# Fitting a nanobody to a helix-and-strand site on an AMP-binding enzyme

The site on this actinomycete AMP-binding enzyme poses a problem of mixed chemistry. Hydrophobic side chains from a helix and neighbouring strands need covering, while nearby glutamates and backbone groups need polar partners or access to water.

Target sequence: MIIRGGENIYPKEIEDVLVGDPAVLEAAVIGVPDETWGEVVVAYVQPRPGRTVDPTALRELCAHSLTGFKRPTAFFVVEALAKNAVGKIDKVSLRAAHAELSARS

Starting nanobody (VHH): DVQLVESGGGVVQPGGSLRLSCVASGYLSRFLAVGWYRQAPGKEREKVAHIFINGDTRYADSAKGRFTISRDESKNTVYLQMNSLRPEDTAAYYCRAIDLTTGAPYWGQGTLVTVSS

Backbone model:
Amino acid sequence: MIIRGGENIYPKEIEDVLVGDPAVLEAAVIGVPDETWGEVVVAYVQPRPGRTVDPTALRELCAHSLTGFKRPTAFFVVEALAKNAVGKIDKVSLRAAHAELSARS
Amino acid sequence: DVQLVESGGGVVQPGGSLRLSCVASGYLSRFLAVGWYRQAPGKEREKVAHIFINGDTRYADSAKGRFTISRDESKNTVYLQMNSLRPEDTAAYYCRAIDLTTGAPYWGQGTLVTVSS
């Protein structure tokens, strides 16, 4: 669960929308720290082999399927994502890396 | 495993420019972000700028409007263009990368920038 501006956001709802794009193999949605909203939504998307994923198309898909506060603020199209011991995308590691880069210096 | 090599540091007068380079030993696409930190004598290391894998950039307040981060994926290189340099920009500048697959950080050995009359 992600909390943005006091609103609950469930990553699976967004992930289900993103995998509706036929070029998408997997999607991982996480909340990352934001000084204004507490958290904001970002999406990591892995294309199917030999396919290209267009972030603009993903934004349009989210705009048609999700209310505005649930829509990812950034999309990261990646060739591979770290997996945890059970074979699921390691969201803990992704969130930790993002938090480091978002922290004030 | 991952090596980051900085270059481009030197001595310049106030108002001058330098371009720092950070060459990675692997493909840049493996990193969530690559960026620059700096440490002046007697001070804590601080963020300067970084560029995310998707092209988004972030700058410390001290760098905004004067520094530009960019990358050349064909050369596995991230650049920091530093303009309008001031004596307070004097520091050792370090490249830092965050591995997308492990979350592990990597640091370069640093390049020295001195801004003085």
């Amino acid at each position: 669960m992600i909390i943005r501006g006091g609103e609950n956001i469930y990553p699976k709802e967004i992930e289900d929308v993103l995998v509706g794009d036929p070029a998408v193999l997997e999607a991982a949605v996480i909340g990352v720290p934001d000084e204004t909203w507490g958290e904001v939504v970002v999406a990591y998307v892995q294309p199917r082999p030999g396919r290209t994923v267009d972030p603009t198309a993903l934004r349009e898909l989210c705009a048609h399927s999700l209310t505005g506060f649930k829509r990812p603020t950034a999309f990261f199209v990646v060739e591979a994502l770290a997996k945890n011991a059970v074979g699921k995308i390691d969201k803990v590691s992704l969130r930790a890396a993002h938090a480091e880069l978002s922290a004030r210096s | 495993d991952v090596q980051l090599v900085e270059s481009g540091g030197g001595v310049v007068q106030p108002g001058g420019s330098l371009r720092l380079s950070c060459v990675a030993s692997g493909y840049l696409s493996r990193f969530l972000a690559v960026g620059w930190y700096r440490q002046a004598p007697g001070k804590e290391r601080e963020k300067v700028a970084h560029i995310f894998i998707n092209g988004d950039t972030r700058y410390a307040d001290s760098a905004k409007g004067r520094f530009t981060i960019s990358r050349d994926e064909s050369k596995n290189t991230v650049y920091l263009q530093m303009n309008s340099l001031r004596p307070e920009d004097t520091a050792a500048y370090y490249c830092r990368a965050i591995d997308l697959t492990t979350g592990a950080p990597y640091w370069g050995q640093g390049t020295l920038v001195t801004v003085s009359s």

All structures and binding outcomes here are computed, and none has been tested by experiment. Numbering is sequential along each chain and follows no antibody scheme. Target residues are labelled as such; all others belong to the binder.

At the start, Leu32, Ala33, His50, Phe52 and Ile98 surround target Leu101 on the helix, while Phe52, Ile53 and Asn54 cover target Phe76 on a strand. Each step modifies the best design so far, the incumbent, and is judged against it.

## 1. Position 100

With tyrosine in place of Leu100, the design is expected to be a weaker binder. This CDR3 leucine rests against target Val78, in the loop after the strand. The variant cannot be placed reliably, so the contacts leave the decline unexplained. The starting design remains the incumbent.

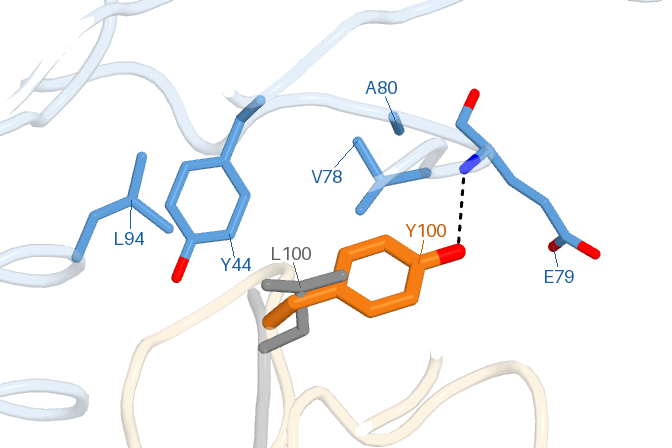
Tyrosine in place of Leu100 near target Val78 and Glu79, with the old side chain gray, the new one orange and target residues blue. Only one of the repeated predictions is pictured each time, with dashes for its possible hydrogen bonds; a bond that most other predictions lack is treated as absent in the text.

## 2. Positions 30, 98 and 100

Lysine in place of Arg30, valine in place of Ile98 and tyrosine in place of Leu100 together increase predicted affinity. Tyr100 keeps the contact with target Val78 and adds a hydrogen bond to the backbone of target Glu79. The smaller Val98 stays on target Leu101 but leaves target Ala97, and neither residue at position 30 makes a lasting contact.

Since tyrosine alone fares worse, the benefit depends on one or both of its companions. Valine may let CDR3 settle differently around the ring, though this is not isolated. All three are carried forward.

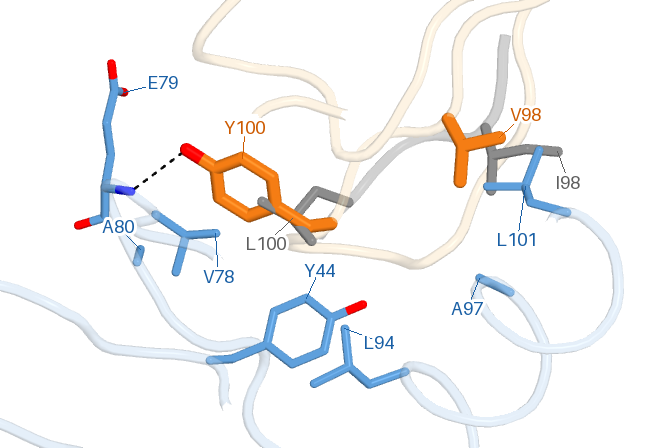
Tyrosine in place of Leu100 and valine in place of Ile98, with target Val78, Glu79, Ala97 and Leu101.

## 3. Positions 29, 32 and 56

Aspartate in place of Ser29, methionine in place of Leu32 and isoleucine in place of Asp56 are predicted to diminish binding sharply. In the incumbent, Ser29 hydrogen-bonds to target Glu79, Leu32 lies against target Tyr44, Ala97, His98 and Leu101, and Asp56 only grazes target Ala74. Repulsion between the new aspartate and the glutamate is plausible, but no dependable pose confirms it. The set is dropped.

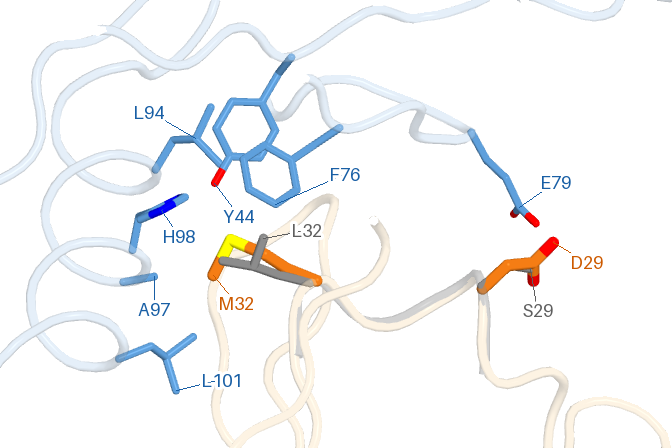
Methionine in place of Leu32 and aspartate in place of Ser29, overlaid on the incumbent's pose near target Tyr44, Glu79 and Leu101.

## 4. Positions 32, 53 and 100

Predicted affinity decreases with methionine in place of Leu32, threonine in place of Ile53 and phenylalanine in place of Tyr100. Methionine is more flexible than leucine, threonine offers target Phe76 less hydrocarbon, and phenylalanine has no hydroxyl to offer the backbone of target Glu79. Any could matter, and the docking is uncertain. The incumbent stands.

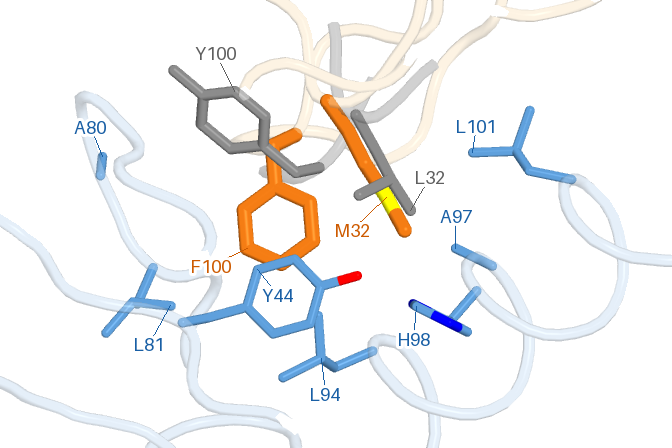
Methionine in place of Leu32 and phenylalanine in place of Tyr100, with target Tyr44, Ala80, Leu94 and Leu101.

## 5. Position 53

Tyrosine in place of Ile53 is expected to make a much weaker binder. The CDR2 isoleucine packs against target Phe76, whereas the variant finds no convincing position. A large, rigid ring probably fits poorly beside the strand, even though it could stack in principle. Ile53 stays.

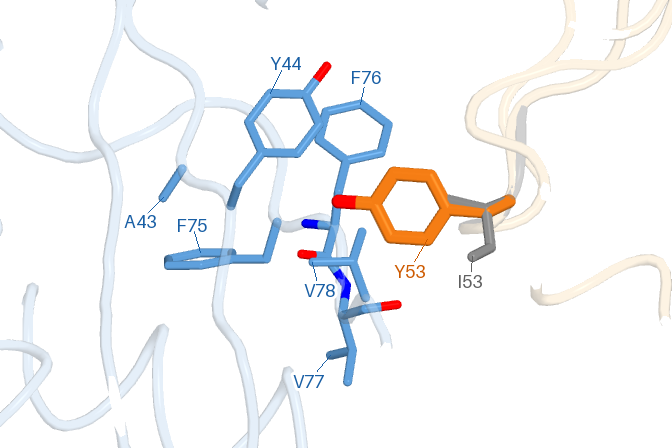
Tyrosine in place of Ile53, overlaid on the incumbent's pose beside target Phe75, Phe76 and Val77.

## 6. Position 54

With aspartate in place of Asn54, predicted affinity decreases steeply. Asparagine touches target Phe76 and hydrogen-bonds to the backbone of target Phe75. Aspartate has nearly the same shape, but is charged and cannot donate a hydrogen bond through its side chain. The variant's pose is unresolved, yet this suggests the strand needs a neutral donor. Asn54 is retained.

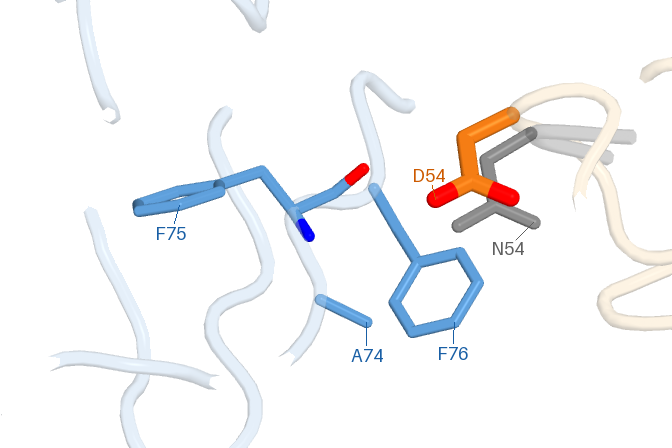
Aspartate in place of Asn54, beside target Ala74, Phe75 and Phe76.

## 7. Positions 50, 53 and 100

Glycine in place of His50, valine in place of Ile53 and methionine in place of Tyr100 are predicted to diminish binding greatly. The substitutions remove a ring from target Leu101, shorten a side chain on target Phe76 and give up the hydroxyl near target Glu79. Thinner packing is a reasonable explanation, although no trustworthy pose emerges. None is kept.

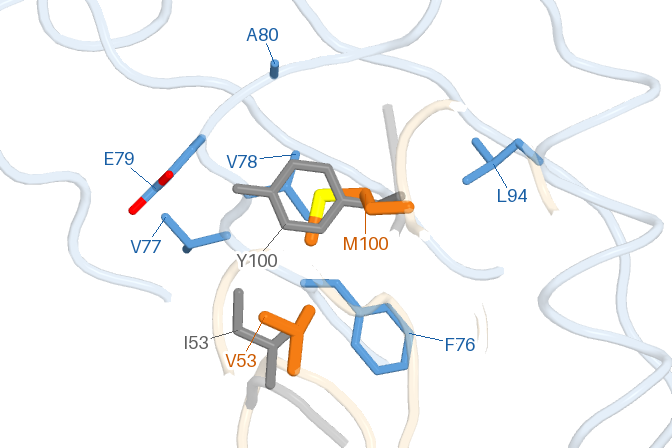
Methionine in place of Tyr100 and valine in place of Ile53, with target Phe76, Val78 and Glu79.

## 8. Position 29

A design with tyrosine in place of Ser29 is expected to be a weaker binder. The CDR1 serine hydrogen-bonds to target Glu79. Tyrosine holds its hydroxyl much farther from the backbone and may overshoot that partner, though its placement is uncertain. Serine stays.

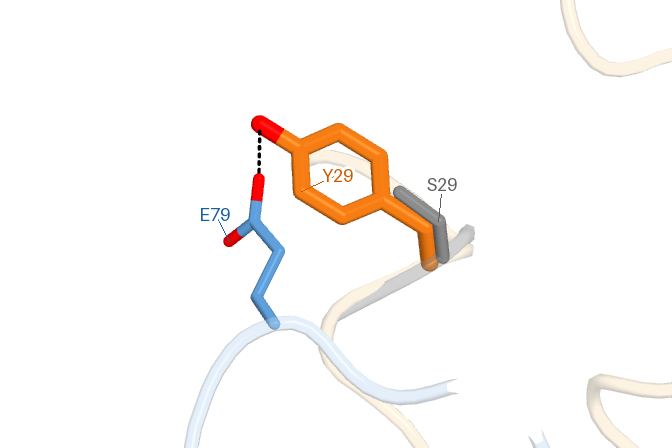
Tyrosine in place of Ser29, with target Glu79.

## 9. Positions 54, 96 and 100

Predicted affinity decreases markedly with aspartate in place of Asn54, isoleucine in place of Arg96 and arginine in place of Tyr100. The changes give up the salt bridge from Arg96 to target Glu100 and bring charge toward target Val78, and the complex is poorly defined. Asp54 alone is already very costly, so little can be concluded about the other two. The incumbent holds.

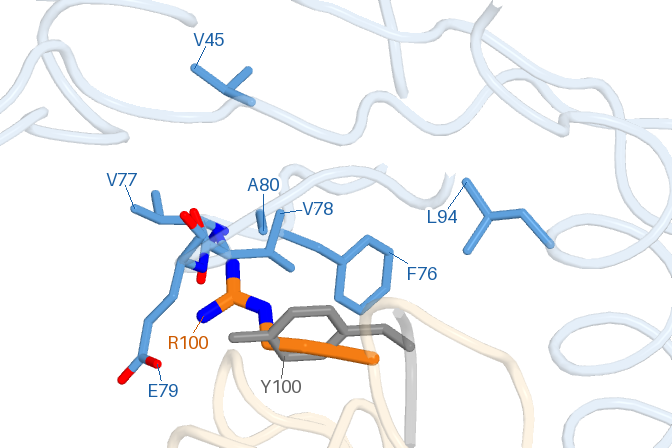
Arginine in place of Tyr100, overlaid on the incumbent's pose near target Val78, Glu79 and Leu94.

## 10. Positions 57, 98 and 100

Leucine in place of Thr57, isoleucine in place of Val98 and leucine in place of Tyr100 are expected to give a far weaker binder. The CDR3 changes restore the starting residues, surrendering the tyrosine's hydrogen bond to target Glu79. Thr57 has no regular target contact, but leucine could disturb CDR2. Without a reliable pose these effects cannot be separated, and all three are discarded.

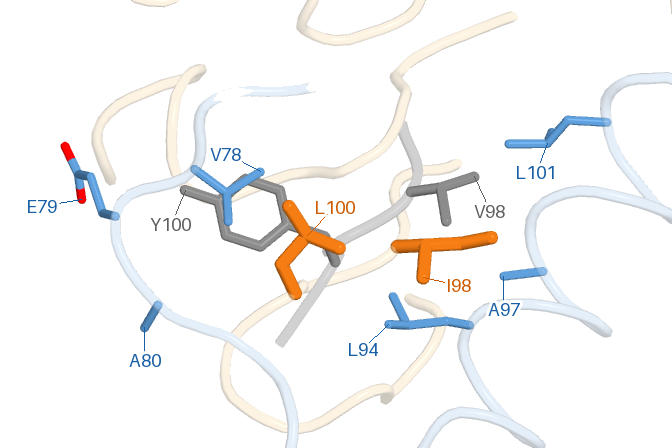
Leucine in place of Tyr100 and isoleucine in place of Val98, with target Val78, Glu79 and Leu101.

## 11. Positions 33, 54 and 96

Valine in place of Ala33, glycine in place of Asn54 and threonine in place of Arg96 are predicted to diminish binding severely. Valine adds bulk where alanine already meets target Leu101, glycine removes the amide that bonds to the strand, and threonine cannot form the salt bridge to target Glu100. The model settles on no clear arrangement and the cause stays open. The incumbent is unchanged.

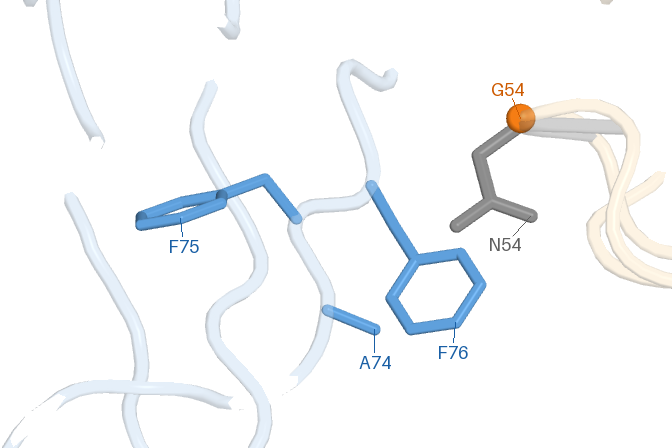
Glycine in place of Asn54, overlaid on the incumbent's pose by target Phe75 and Phe76.

## 12. Position 58

Lysine in place of Arg58 leaves predicted affinity about the same. Arginine just brushes target Leu101, whereas lysine packs against target Ser102 and hydrogen-bonds to its backbone. An unfavourable approach between Lys64 and target Arg104 also disappears. These apparent gains bring no clear advantage, and Arg58 stays.

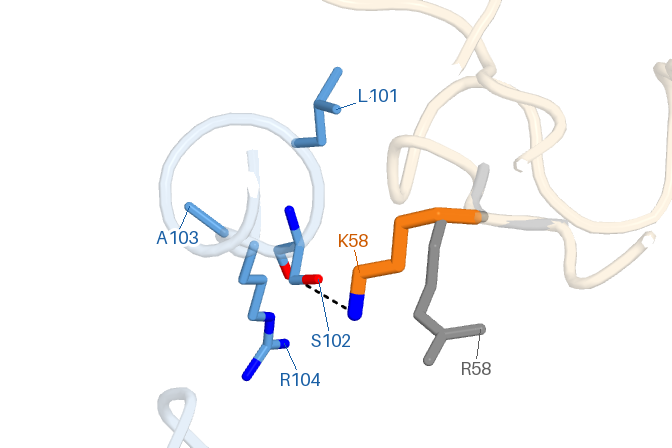
Lysine in place of Arg58, with target Leu101, Ser102, Ala103 and Arg104.

## 13. Position 99

Methionine in place of Asp99 is predicted to boost binding. The CDR3 aspartate has no consistent partner on the target, and methionine only skims target Ala97, so the effect is probably indirect.

Leu32 now reaches target Phe76, and Arg96 bonds to the backbone of target Glu100. The framework's Lys47 trades a backbone hydrogen bond at target Glu100 for one at target Leu101. Meanwhile Tyr37 loses its bond to target Glu100, and Phe52 leaves target His98. Removing an acid near an acidic target residue may also help. Met99 joins the incumbent.

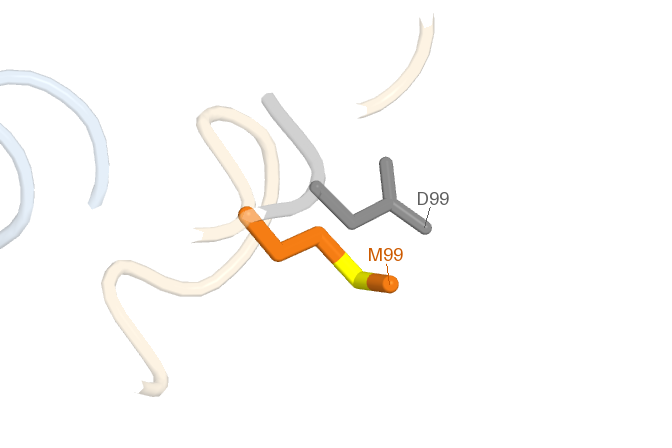
Methionine in place of Asp99, with no target residue near enough to be drawn.

## 14. Positions 33, 102 and 105

With glycine in place of Ala33, serine in place of Thr102 and serine in place of Pro105, predicted affinity increases. Direct contact loosens at position 33 with target Leu101 and at position 105 with target Glu100, while position 102 still only grazes target Ser93.

Elsewhere, Tyr37 gains a bond to the backbone of target Ala103 and packs against target Ser105. Lys47 swaps a backbone bond at target Ala103 for one at target Ser102, and the backbone of Thr101 loses its bond to target Ser93. Smaller side chains may let the helix end sit closer to the framework. No single substitution can be credited, and all three are carried forward.

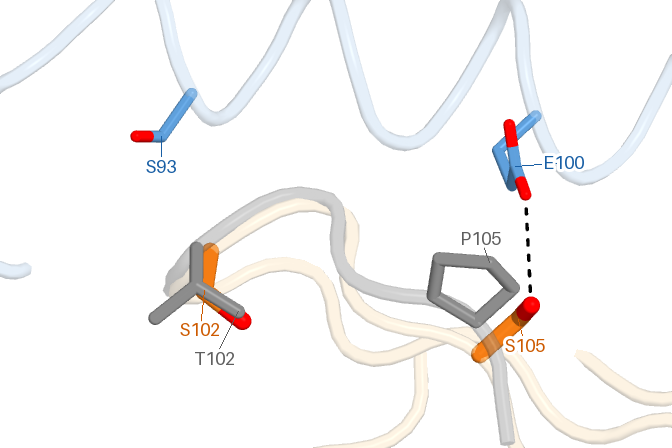
Serine in place of both Pro105 and Thr102, with target Ser93 and Glu100.

## 15. Position 96

With methionine in place of Arg96, the design is expected to be a stronger binder. Arginine packs against target Glu100, forms a salt bridge with it and bonds to its backbone, while methionine hardly touches it. Lys47 regains its bond to target Ala103, and Tyr100 loses contact with target Tyr44.

The contacts do not readily explain the gain. Perhaps the salt bridge fails to repay the cost of stripping water from its charges. The earlier isoleucine and threonine come with other changes, so their declines do not show that arginine is needed. Met96 is adopted.

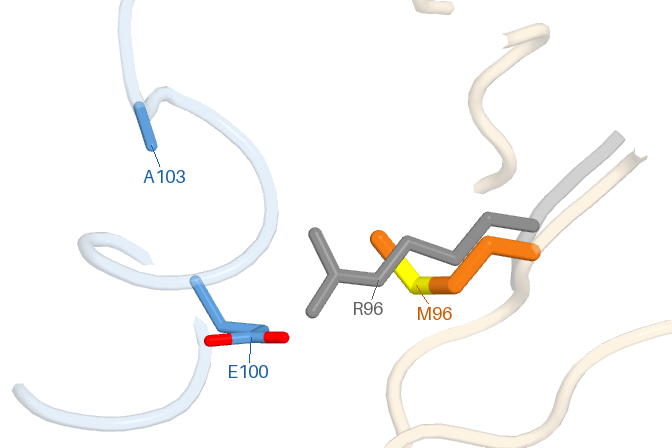
Methionine in place of Arg96, with target Glu100 and Ala103.

## 16. Position 32

Proline in place of Leu32 is predicted to diminish binding drastically. Leucine spans target Tyr44 and Phe76 on the strands and target Ala97, His98 and Leu101 on the helix. Proline has less reach and constrains the CDR1 backbone, which probably explains why no credible pose is found. Leu32 stays.

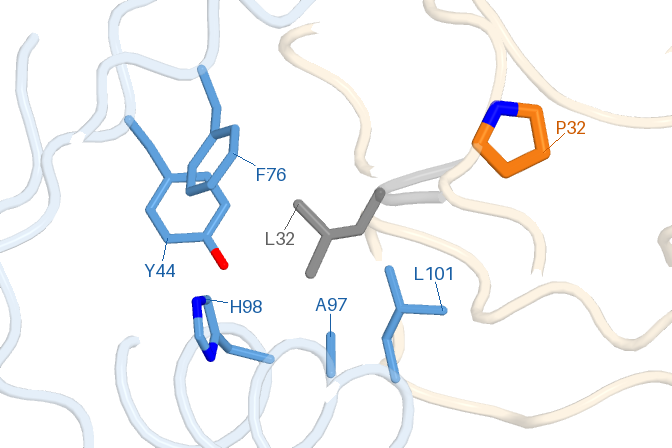
Proline in place of Leu32, overlaid on the incumbent's pose among target Tyr44, Phe76, Ala97, His98 and Leu101.

## 17. Positions 32, 100 and 103

Glutamine in place of Leu32, histidine in place of Tyr100 and serine in place of Gly103 are expected to produce a much weaker binder. Glutamine brings a polar amide to the hydrophobic centre, and histidine lacks tyrosine's reach toward target Glu79. Serine adds bulk where glycine skirts target Ser93, Ala96 and Ala97. Each is a possible cause, with the docking too doubtful to decide. The set is dropped.

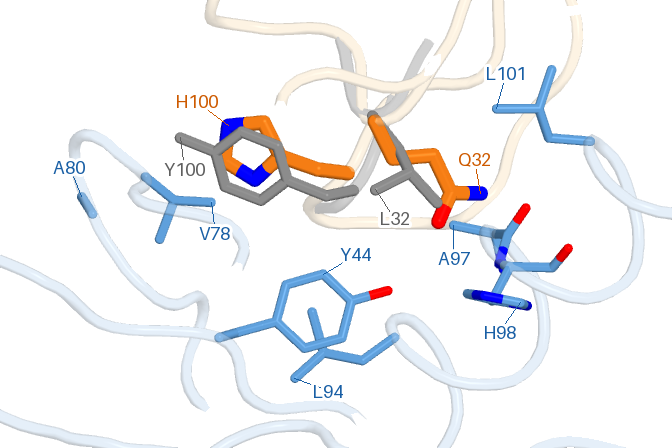
Glutamine in place of Leu32 and histidine in place of Tyr100, overlaid on the incumbent's pose near target Tyr44, Val78 and Leu101.

## 18. Positions 29, 98 and 105

Predicted affinity decreases sharply with leucine in place of Ser29, isoleucine in place of Val98 and valine in place of Ser105. In the incumbent, Ser29 hydrogen-bonds to target Glu79 and Ser105 now does so to target Glu100. Hydrocarbon side chains can do neither. Isoleucine may also crowd the spot where valine meets target Ala97, Glu100 and Leu101, but the variant's placement is unreliable. None is retained.

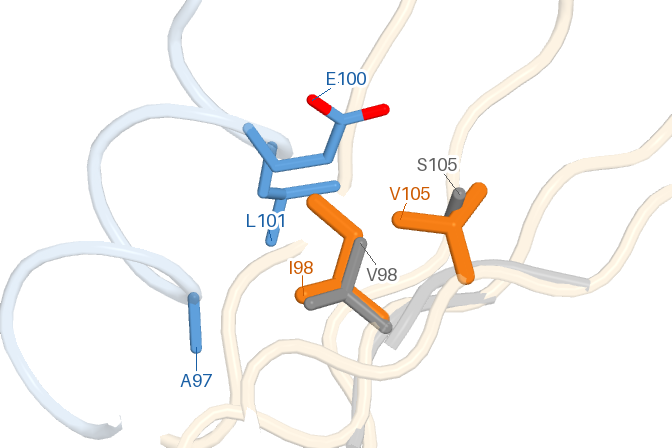
Isoleucine in place of Val98 and valine in place of Ser105, overlaid on the incumbent's pose by target Ala97, Glu100 and Leu101.

## 19. Position 33

Leucine in place of Gly33 is expected to make a far weaker binder. Glycine lightly touches target Leu101, which other binder side chains already surround. No well-defined complex results, but crowding is the likely reason, since alanine and glycine are accommodated here and the valine-containing variant also fares badly. Gly33 stays.

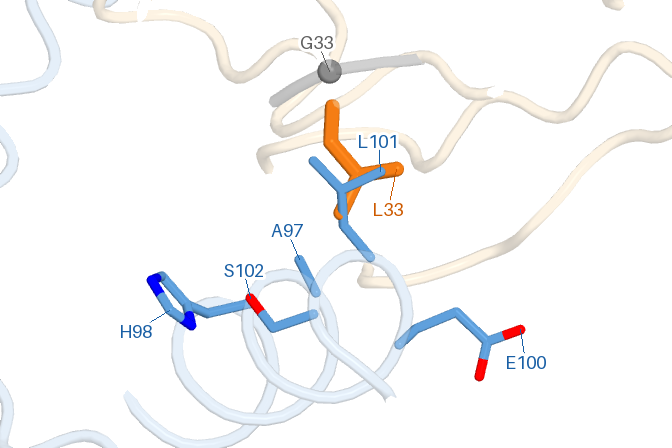
Leucine in place of Gly33, overlaid on the incumbent's pose near target Ala97, His98 and Leu101.

## The resulting design

The best design is the incumbent from step 15, with Lys30, Gly33, Met96, Val98, Met99, Tyr100, Ser102 and Ser105. It is expected to be a much stronger binder than the starting nanobody, and its interface is modelled with confidence.

Final sequence: DVQLVESGGGVVQPGGSLRLSCVASGYLSKFLGVGWYRQAPGKEREKVAHIFINGDTRYADSAKGRFTISRDESKNTVYLQMNSLRPEDTAAYYCMAVMYTSGASYWGQGTLVTVSS

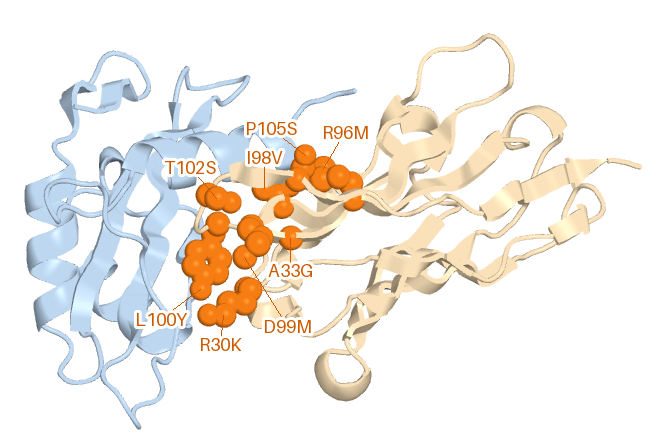
The whole final complex, with the target pale blue, the binder pale orange and side chains that differ from the start as orange spheres.

## What this target wants

The predictions favour close, uncrowded hydrophobic cover over target Leu101 and Phe76. Leu32 and Phe52 bridge the two, His50 and Val98 flank the leucine, and Ile53 covers the phenylalanine. Position 33 is best kept very small.

Around this centre, they favour well-placed hydrogen-bond donors. Asn54 meets the backbone of target Phe75, and Lys47 meets that of target Leu101, Ser102 and Ala103. Ser29 and Ser105 serve target Glu79 and Glu100 respectively, and Lys30 forms a salt bridge with target Glu79 in the final model. Tyr100 covers target Val78 and bonds to the backbone of target Glu79, although it is favoured only alongside Lys30 and Val98. Nearby, Thr101 rests on target Ala82. At positions 96 and 99, neutral methionine is preferred to the original charged residues, even at the price of a salt bridge.

The predictions argue against large side chains at 29 and 33, proline at 32, tyrosine at 53 and aspartate at 54. Added contacts alone do not ensure higher predicted affinity, so judge each substitution by its effect on the whole interface.